Designing a nanobody against eukaryotic translation initiation factor 5

Target, eukaryotic translation initiation factor 5: MSVNVNRSVSDQFYRYKMPRLIAKVEGKGNGIKTVIVNMVDVAKALNRPPTYPTKFFGCELGAQTQFDTKNDRYIVNGSHEANKLQDMLDGFIKKFVLGY

Starting nanobody: QLQLQESGPGLVKPSETLSLTCTVSGGSVTNVRYSWGWIRQPPGKGLEWIGHILGPRRTKYNPSLENRVTISVDTSKNQFSLKLSSVTAADTAVYYCARAPVYGDDDDDDDFDYRGQGTLVTVSS

The predicted pose of the binder on its target:
Amino acid sequence: MSVNVNRSVSDQFYRYKMPRLIAKVEGKGNGIKTVIVNMVDVAKALNRPPTYPTKFFGCELGAQTQFDTKNDRYIVNGSHEANKLQDMLDGFIKKFVLGY
Amino acid sequence: QLQLQESGPGLVKPSETLSLTCTVSGGSVTNVRYSWGWIRQPPGKGLEWIGHILGPRRTKYNPSLENRVTISVDTSKNQFSLKLSSVTAADTAVYYCARAPVYGDDDDDDDFDYRGQGTLVTVSS
Repeated sequence: MSVNVNRSVSDQFYRYKMPRLIAKVEGKGNGIKTVIVNMVDVAKALNRPPTYPTKFFGCELGAQTQFDTKNDRYIVNGSHEANKLQDMLDGFIKKFVLGY
Repeated sequence: QLQLQESGPGLVKPSETLSLTCTVSGGSVTNVRYSWGWIRQPPGKGLEWIGHILGPRRTKYNPSLENRVTISVDTSKNQFSLKLSSVTAADTAVYYCARAPVYGDDDDDDDFDYRGQGTLVTVSS
């Protein structure tokens, strides 16, 4: 049940809203890779560099990662589903952002 | 199914600390996809956001209350709590605990998807 409440300030600072991961598989065969299209926006919501969650994905998946920071491309080698990466991001958040 | 239940004293004396606990069942306070919050409704007024917590220490509070509010989580009891210090009659309200999803559109800042039944707290001598 949704509840709307009154607020006295801009709630960009007072809410924990973040975008879901958007992942796109590119290439074929040995060159297949997964680009996390909005990693910059996701990492901004976490107050972390976008390389951190990308490297975490690589470690968890046993996959190489690539960082093209000029073009905002954050890549995990291989084909990976956005839902799986989203579940892994929950683990990153729990361990390294929130400190559980 | 998720349930949120407020508990705590219904009567608090002026200048003392209002203390409420929300017990979460059918879900976990450690689920990182949700923040856990408190709202209140003073008599004859609209709902007012008090604050919320994400994880064990990430809190955000209504600036009008922030110097008097503490929200915390007890993971062992699957509970989160509100302390509001130095209360006055203006703090008399129905208090609700609530859950808000972390993921969503950035244009809806007030979206709680579950709340408790509410508990009236009266500040009176």

The site combines helices and loops. The binder's CDR1 meets target Asp87, Asp90 and nearby hydrophobic residues, CDR2 lies against target Tyr16 and Leu98, and CDR3 runs along target Met18 to Arg20. The framework and the end of CDR3 hold the target's N-terminal segment.

Numbering is sequential along each chain, not an antibody scheme, and all replacements are in the binder. Structures and outcomes alike are computed, not measured, so every verdict on binding is a prediction.

1. The variant p.Asn31Ser/p.Gly104Glu scores about level with the start, which remains the working design. Binder position 31 has no stable contact either way. In CDR3, Glu104 rests against target Lys17 and forms a backbone hydrogen bond with target Met18, residues that glycine only grazes, yet no clear gain follows.

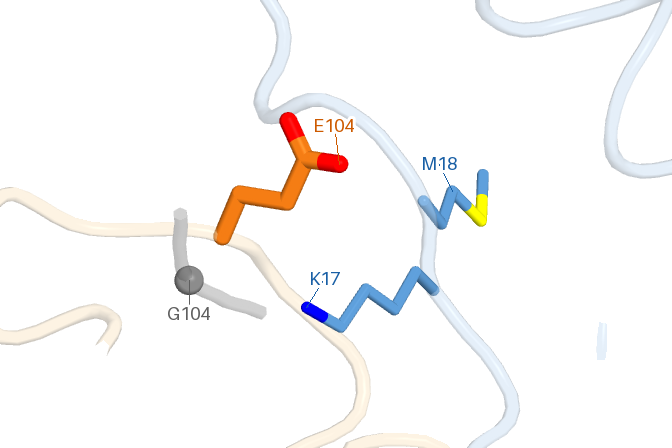
The replacement p.Gly104Glu beside target Lys17 and Met18, with the old side chain gray, the new one orange and target residues blue. In every panel, a dashed line is a polar contact in that particular model; the text follows the consensus of the predictions, so the two can differ.

2. For p.Leu54Trp/p.Gly104Glu the predicted effect is positive, and this becomes the working design. In CDR2, Trp54 keeps leucine's contacts with target Tyr16 and Leu98 and also reaches Ile93. Binder Glu104 lies against target Lys17 and Met18. Since glutamate brings no clear gain in variant 1, the likelier contributor is the large indole covering more hydrophobic surface.

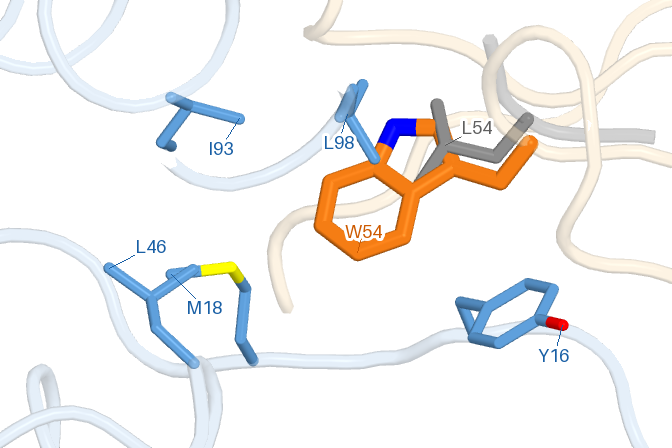
The replacement p.Leu54Trp among target Tyr16, Met18, Leu46, Ile93 and Leu98.

3. The pair p.Thr30Ser/p.Trp54Leu scores below the working design. In CDR1, Ser30 touches target Tyr100 as threonine does, but leucine at 54 gives up target Ile93. This supports the inference that tryptophan's reach matters.

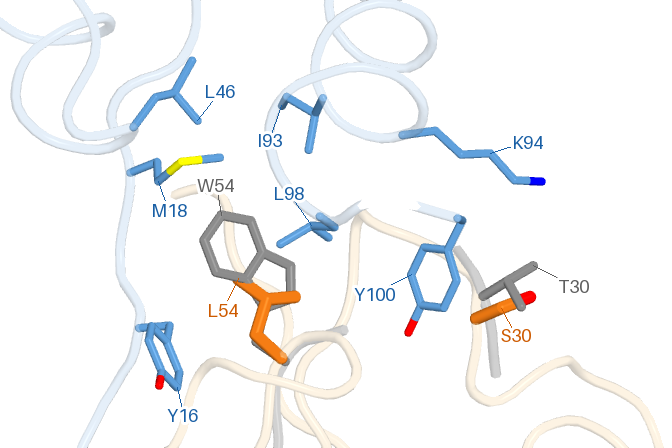
The replacements p.Thr30Ser/p.Trp54Leu near target Tyr16, Ile93, Leu98 and Tyr100.

4. With p.Gly55Phe/p.Lys60His/p.Phe112Asp the predicted effect is negative. In CDR2, Phe55 adds bulk but hardly any contact, and His60 keeps target Tyr16 while losing Phe13. In CDR3, Asp112 loses phenylalanine's faint contact with the target's N-terminus. The binder also shifts, so the cause is hard to place.

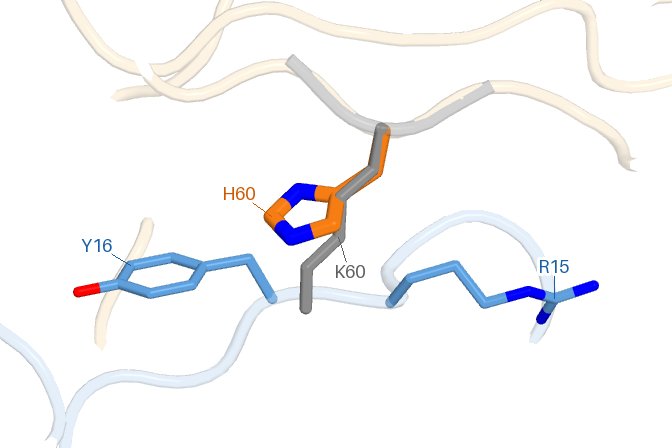
The replacement p.Lys60His near target Arg15 and Tyr16, with the old binder laid onto the new pose.

5. The variant p.Lys60Gly/p.Asp110Arg scores about the same as the working design and is not kept. Glycine abandons lysine's packing against target Phe13 and Tyr16, and arginine in CDR3 loses aspartate's hydrogen bonds to target Ser2 and Arg15. The contacts do not explain why this costs so little.

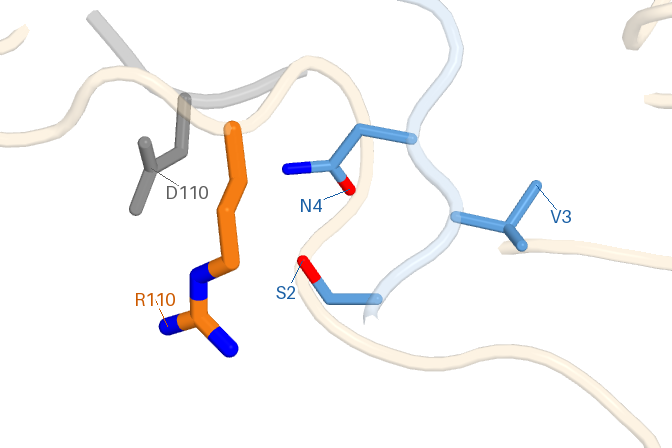
The replacement p.Asp110Arg beside target Ser2, Val3 and Asn4.

6. The combination p.Thr30Ser/p.Ser35Met/p.Tyr103Trp scores above the working design, and all three replacements carry forward. In CDR3, Trp103 gives up tyrosine's hydrogen bond to target Gln86, keeps its packing, and extends to target Val42, Leu89 and Ile93. In CDR1, Met35 settles against target Tyr16, which serine only brushes, while Ser30 still meets target Tyr100. Added hydrophobic contact plausibly outweighs the lost bond, though no replacement is tested alone.

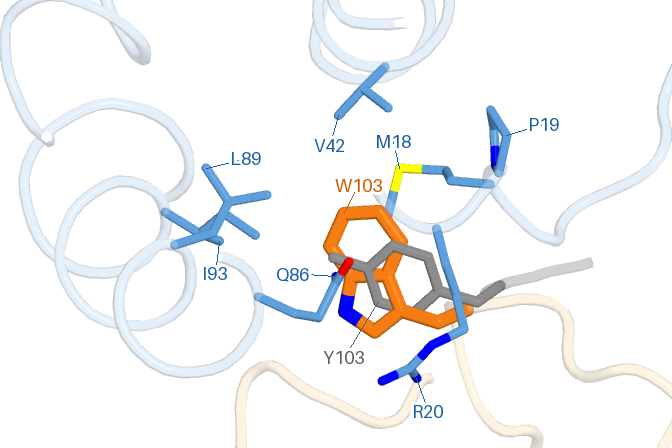
The replacement p.Tyr103Trp among target Met18, Pro19, Arg20, Val42, Gln86, Leu89 and Ile93.

7. The variant p.Arg33Lys/p.Gly55Ala/p.Asp110Phe scores far below the working design. It yields no reliable pose, so only the old contacts offer clues. Binder Arg33 forms salt bridges with target Asp87 and Asp90, which lysine may span less well than arginine's broad guanidinium group. Phenylalanine also cannot reproduce the side-chain hydrogen bonds from binder Asp110 to target Ser2 and Asn4.

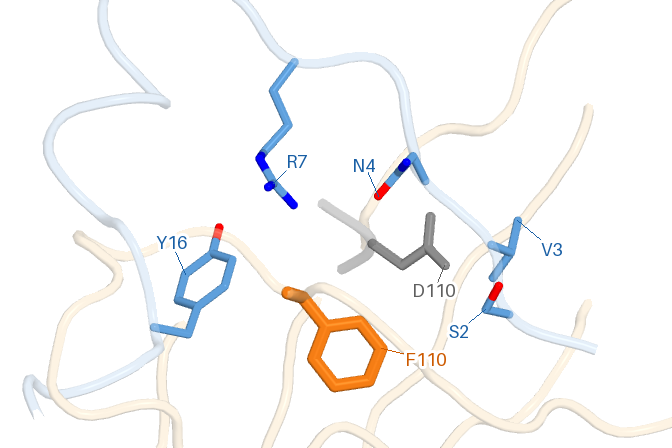
The replacement p.Asp110Phe, laid onto the earlier pose, near target Ser2, Val3, Asn4, Arg7 and Tyr16.

8. The predicted effect of p.Trp54Tyr/p.Glu104Trp/p.Tyr114Met is strongly negative. Binder Tyr54, like leucine, falls short of target Ile93. Binder Trp104 retains the backbone bond to target Met18 but loses glutamate's packing there and its salt bridge to target Arg15. A new contact between binder Met114 and target Ser2 apparently does not compensate.

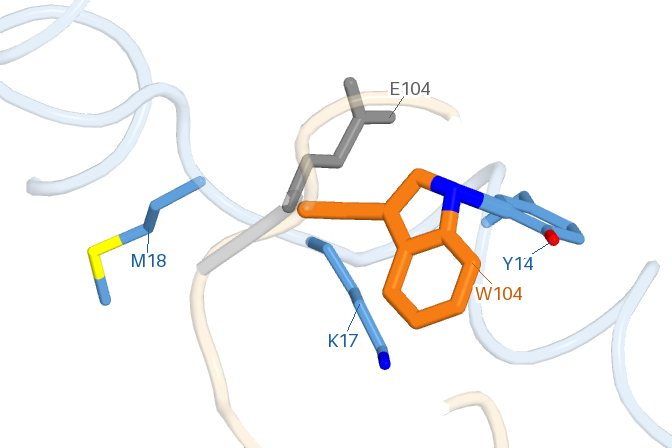
The replacement p.Glu104Trp near target Tyr14, Lys17 and Met18, with the old binder laid onto the new pose.

9. The pair p.Arg33Glu/p.Val102Thr scores far below the working design. The binder cannot be placed with confidence. Glutamate at 33 would face target Asp87 and Asp90, probably turning attraction into repulsion. Threonine at 102 would put a hydroxyl where valine lies against the nonpolar target Met18.

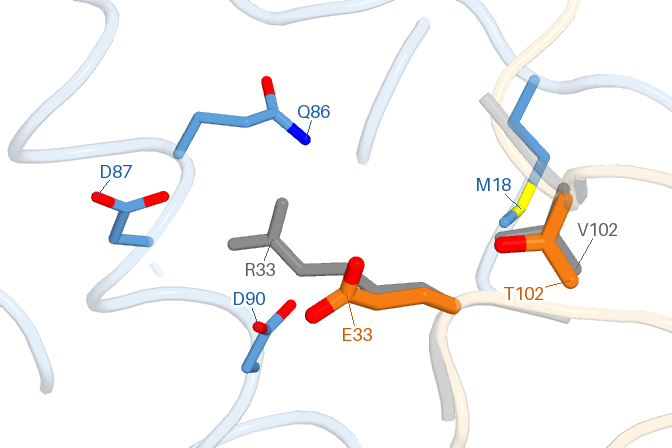
The replacements p.Arg33Glu/p.Val102Thr, laid onto the earlier pose, near target Met18, Gln86, Asp87 and Asp90.

10. For p.Gly55Phe/p.Trp103Tyr the predicted effect is large and negative. Binder Phe55 now reaches target Tyr100. Binder Tyr103 regains the hydrogen bond to target Gln86 but loses Pro19, Val42, Leu89 and Ile93, suggesting that this pocket rewards hydrophobic coverage more than the polar bond.

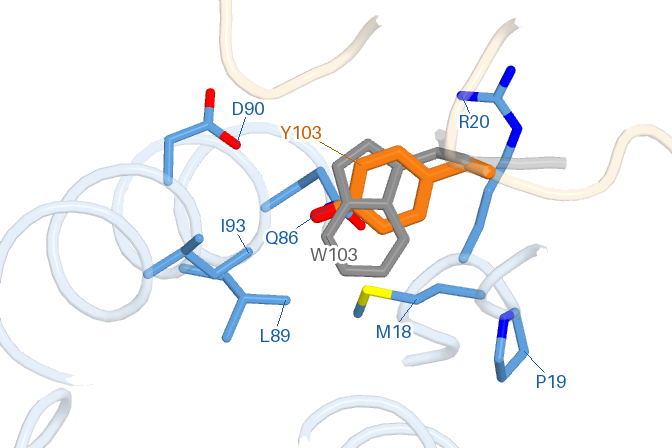
The replacement p.Trp103Tyr among target Met18, Pro19, Gln86, Leu89 and Ile93.

11. The variant p.Trp54Leu/p.Trp103Tyr/p.Phe112Asp scores far below the working design. Removing both tryptophans takes positions 54 and 103 off target Ile93 and thins the surrounding hydrophobic contact, a likely source of the loss. Binder Asp112 also releases target Val3, and the pose moves.

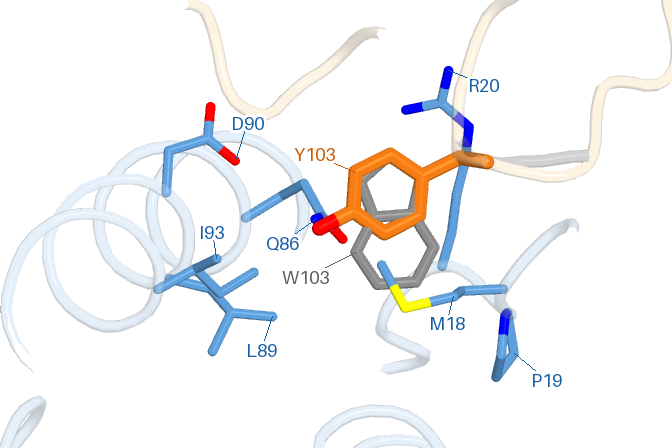
The replacement p.Trp103Tyr near target Met18, Gln86, Leu89 and Ile93, with the old binder laid onto the new pose.

12. With p.Pro56Met/p.Asp113Ser/p.Tyr114Asn the predicted effect is negative. In CDR2, Met56 keeps proline's contact with target Tyr100, and the CDR3 replacements lose only glancing N-terminal contacts. The cost may be indirect: the binder shifts, and its Ser30 and Val32 leave target Tyr100.

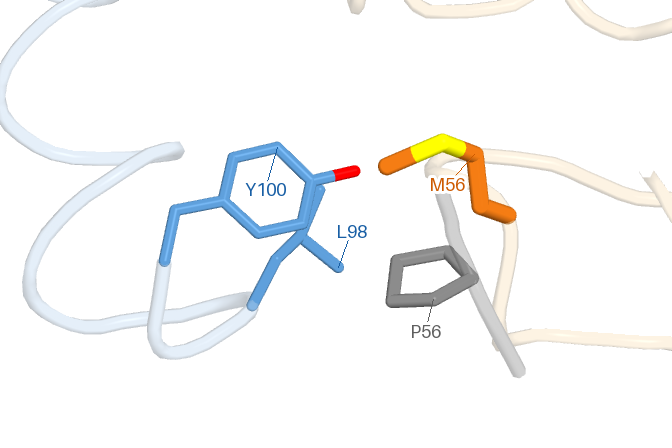
The replacement p.Pro56Met beside target Leu98 and Tyr100.

13. The pair p.Pro56Val/p.Asp110Ile scores far below the working design. Valine still meets target Tyr100, but isoleucine loses the hydrogen bonds to target Ser2 and Asn4, and binder Asp108 loses its salt bridge to target Lys17. Variant 5 tolerates arginine at 110, so the trouble may be a hydrophobic residue there, or the loss of proline's rigidity at 56.

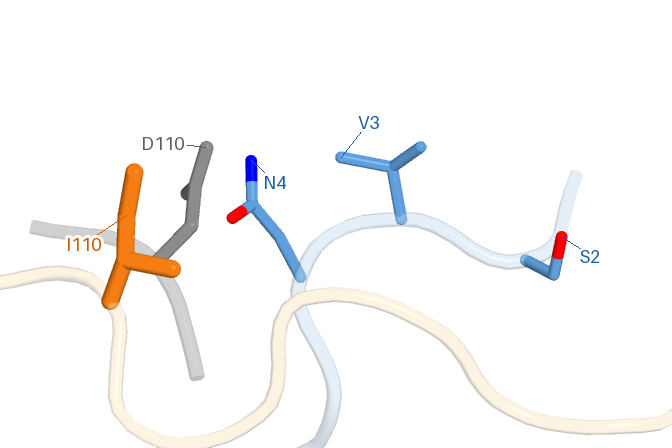
The replacement p.Asp110Ile beside target Ser2, Val3 and Asn4.

14. The combination p.Ser30Tyr/p.His52Lys/p.Arg58Met has a strongly negative predicted effect. No dependable pose emerges. Tyrosine might crowd target Tyr100, and lysine puts a flexible, charged chain where histidine's ring rests against target Tyr16. Binder Arg58 only skims the target beforehand, and the three effects cannot be separated.

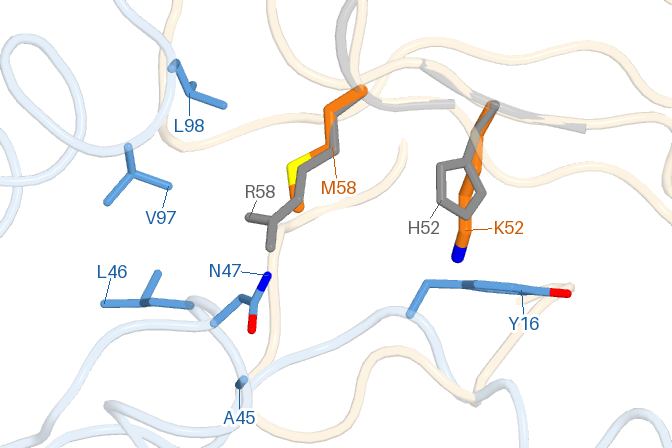
The replacements p.His52Lys/p.Arg58Met, laid onto the earlier pose, near target Tyr16, Leu46, Val97 and Leu98.

15. The variant p.Trp54Gly/p.Trp103Leu/p.Asp110Ser scores far below the working design. Its placement is uncertain, but it removes both indoles that cover target Met18 and Ile93, and glycine and leucine are probably too small to stand in. Serine may also disturb the bonds to target Ser2 and Asn4.

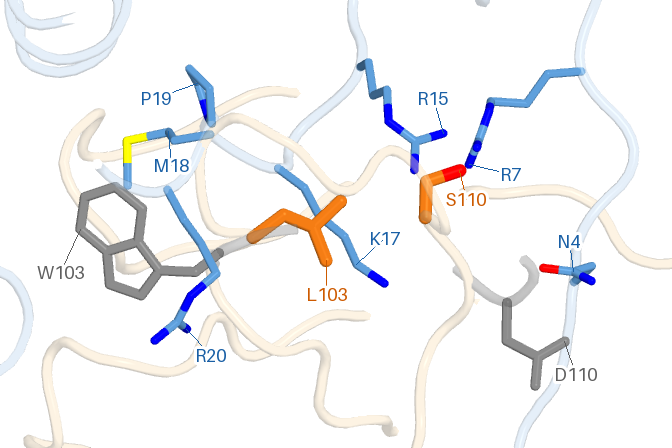
The replacements p.Trp103Leu/p.Asp110Ser, laid onto the earlier pose, near target Asn4, Lys17, Met18, Pro19 and Arg20.

16. The combination p.Pro101Asn/p.Phe112Asp/p.Tyr114His scores above the working design and takes its place. In CDR3, Asn101 hydrogen-bonds through its backbone to target Lys17, which proline only grazes. Binder His114 trades a faint touch on target Met1 for a hydrogen bond to Asn6, while binder Asp112 lets go of target Val3. The pose shifts: framework Ile39 moves from target Val5 to Gln12 and Phe13, and binder Met35 also gains Phe13. This repacking against a target helix may explain the gain. Asp112 also accompanies shifts in variants 4 and 11, which fare worse, so its value probably depends on its partners.

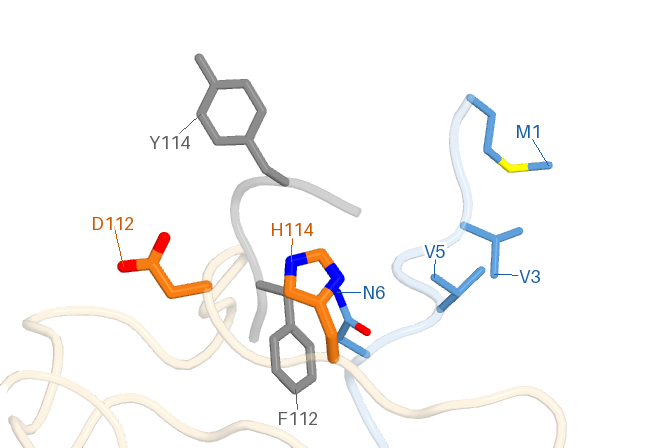
The replacements p.Phe112Asp/p.Tyr114His near target Met1, Val3, Val5 and Asn6.

17. For p.Ser30Gly/p.Trp103Tyr/p.Asp111Ser the predicted effect is strongly negative. Binder Gly30 nearly loses target Tyr100, and binder Ser111 drops a marginal contact with target Asn6. Tyrosine at 103 again bonds to target Gln86 while missing Val42, Leu89 and Ile93. Every variant with this reversal fares much worse, which implicates it without isolating it.

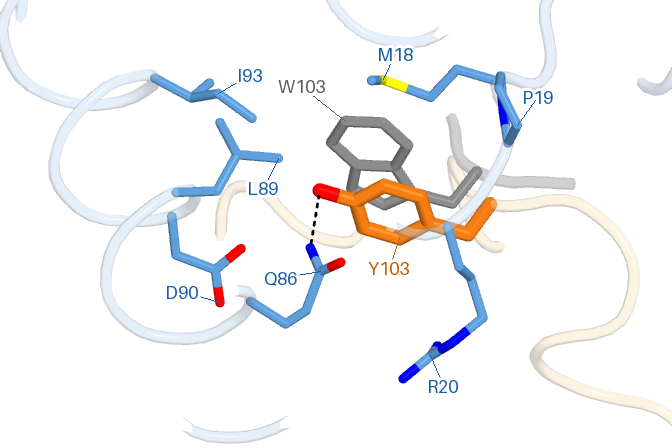
The replacement p.Trp103Tyr among target Met18, Arg20, Gln86, Leu89 and Ile93.

The best design is variant 16, which scores far above the start and has a confidently predicted interface. It carries p.Thr30Ser/p.Ser35Met/p.Leu54Trp/p.Pro101Asn/p.Tyr103Trp/p.Gly104Glu/p.Phe112Asp/p.Tyr114His.

Final sequence: QLQLQESGPGLVKPSETLSLTCTVSGGSVSNVRYMWGWIRQPPGKGLEWIGHIWGPRRTKYNPSLENRVTISVDTSKNQFSLKLSSVTAADTAVYYCARANVWEDDDDDDDDDHRGQGTLVTVSS

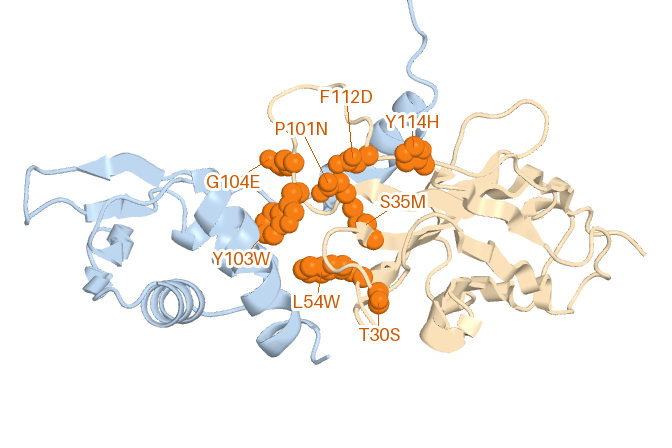
The final complex, with the target pale blue, the binder pale orange and side chains that differ from the start as orange spheres.

Against this target, the predictions favor tryptophans at binder positions 54 and 103, covering the hydrophobic surface around target Met18 and Ile93. They favor keeping binder Arg33 opposite target Asp87 and Asp90, and binder Val102 and Glu104 bonded to the backbone of target Met18. In the best model, binder Met35, Trp49 and His52 supply nonpolar or ring surfaces for target Phe13 and Tyr16, and the polar CDR3 residues Asn101, Asp112 and His114 are favored as a set. The predictions disfavor smaller side chains at 54 or 103. More tentatively, since these replacements always come with others, they also disfavor losing Arg33, Gly55 or Pro56 from the binder, or placing a hydrophobic residue at 110.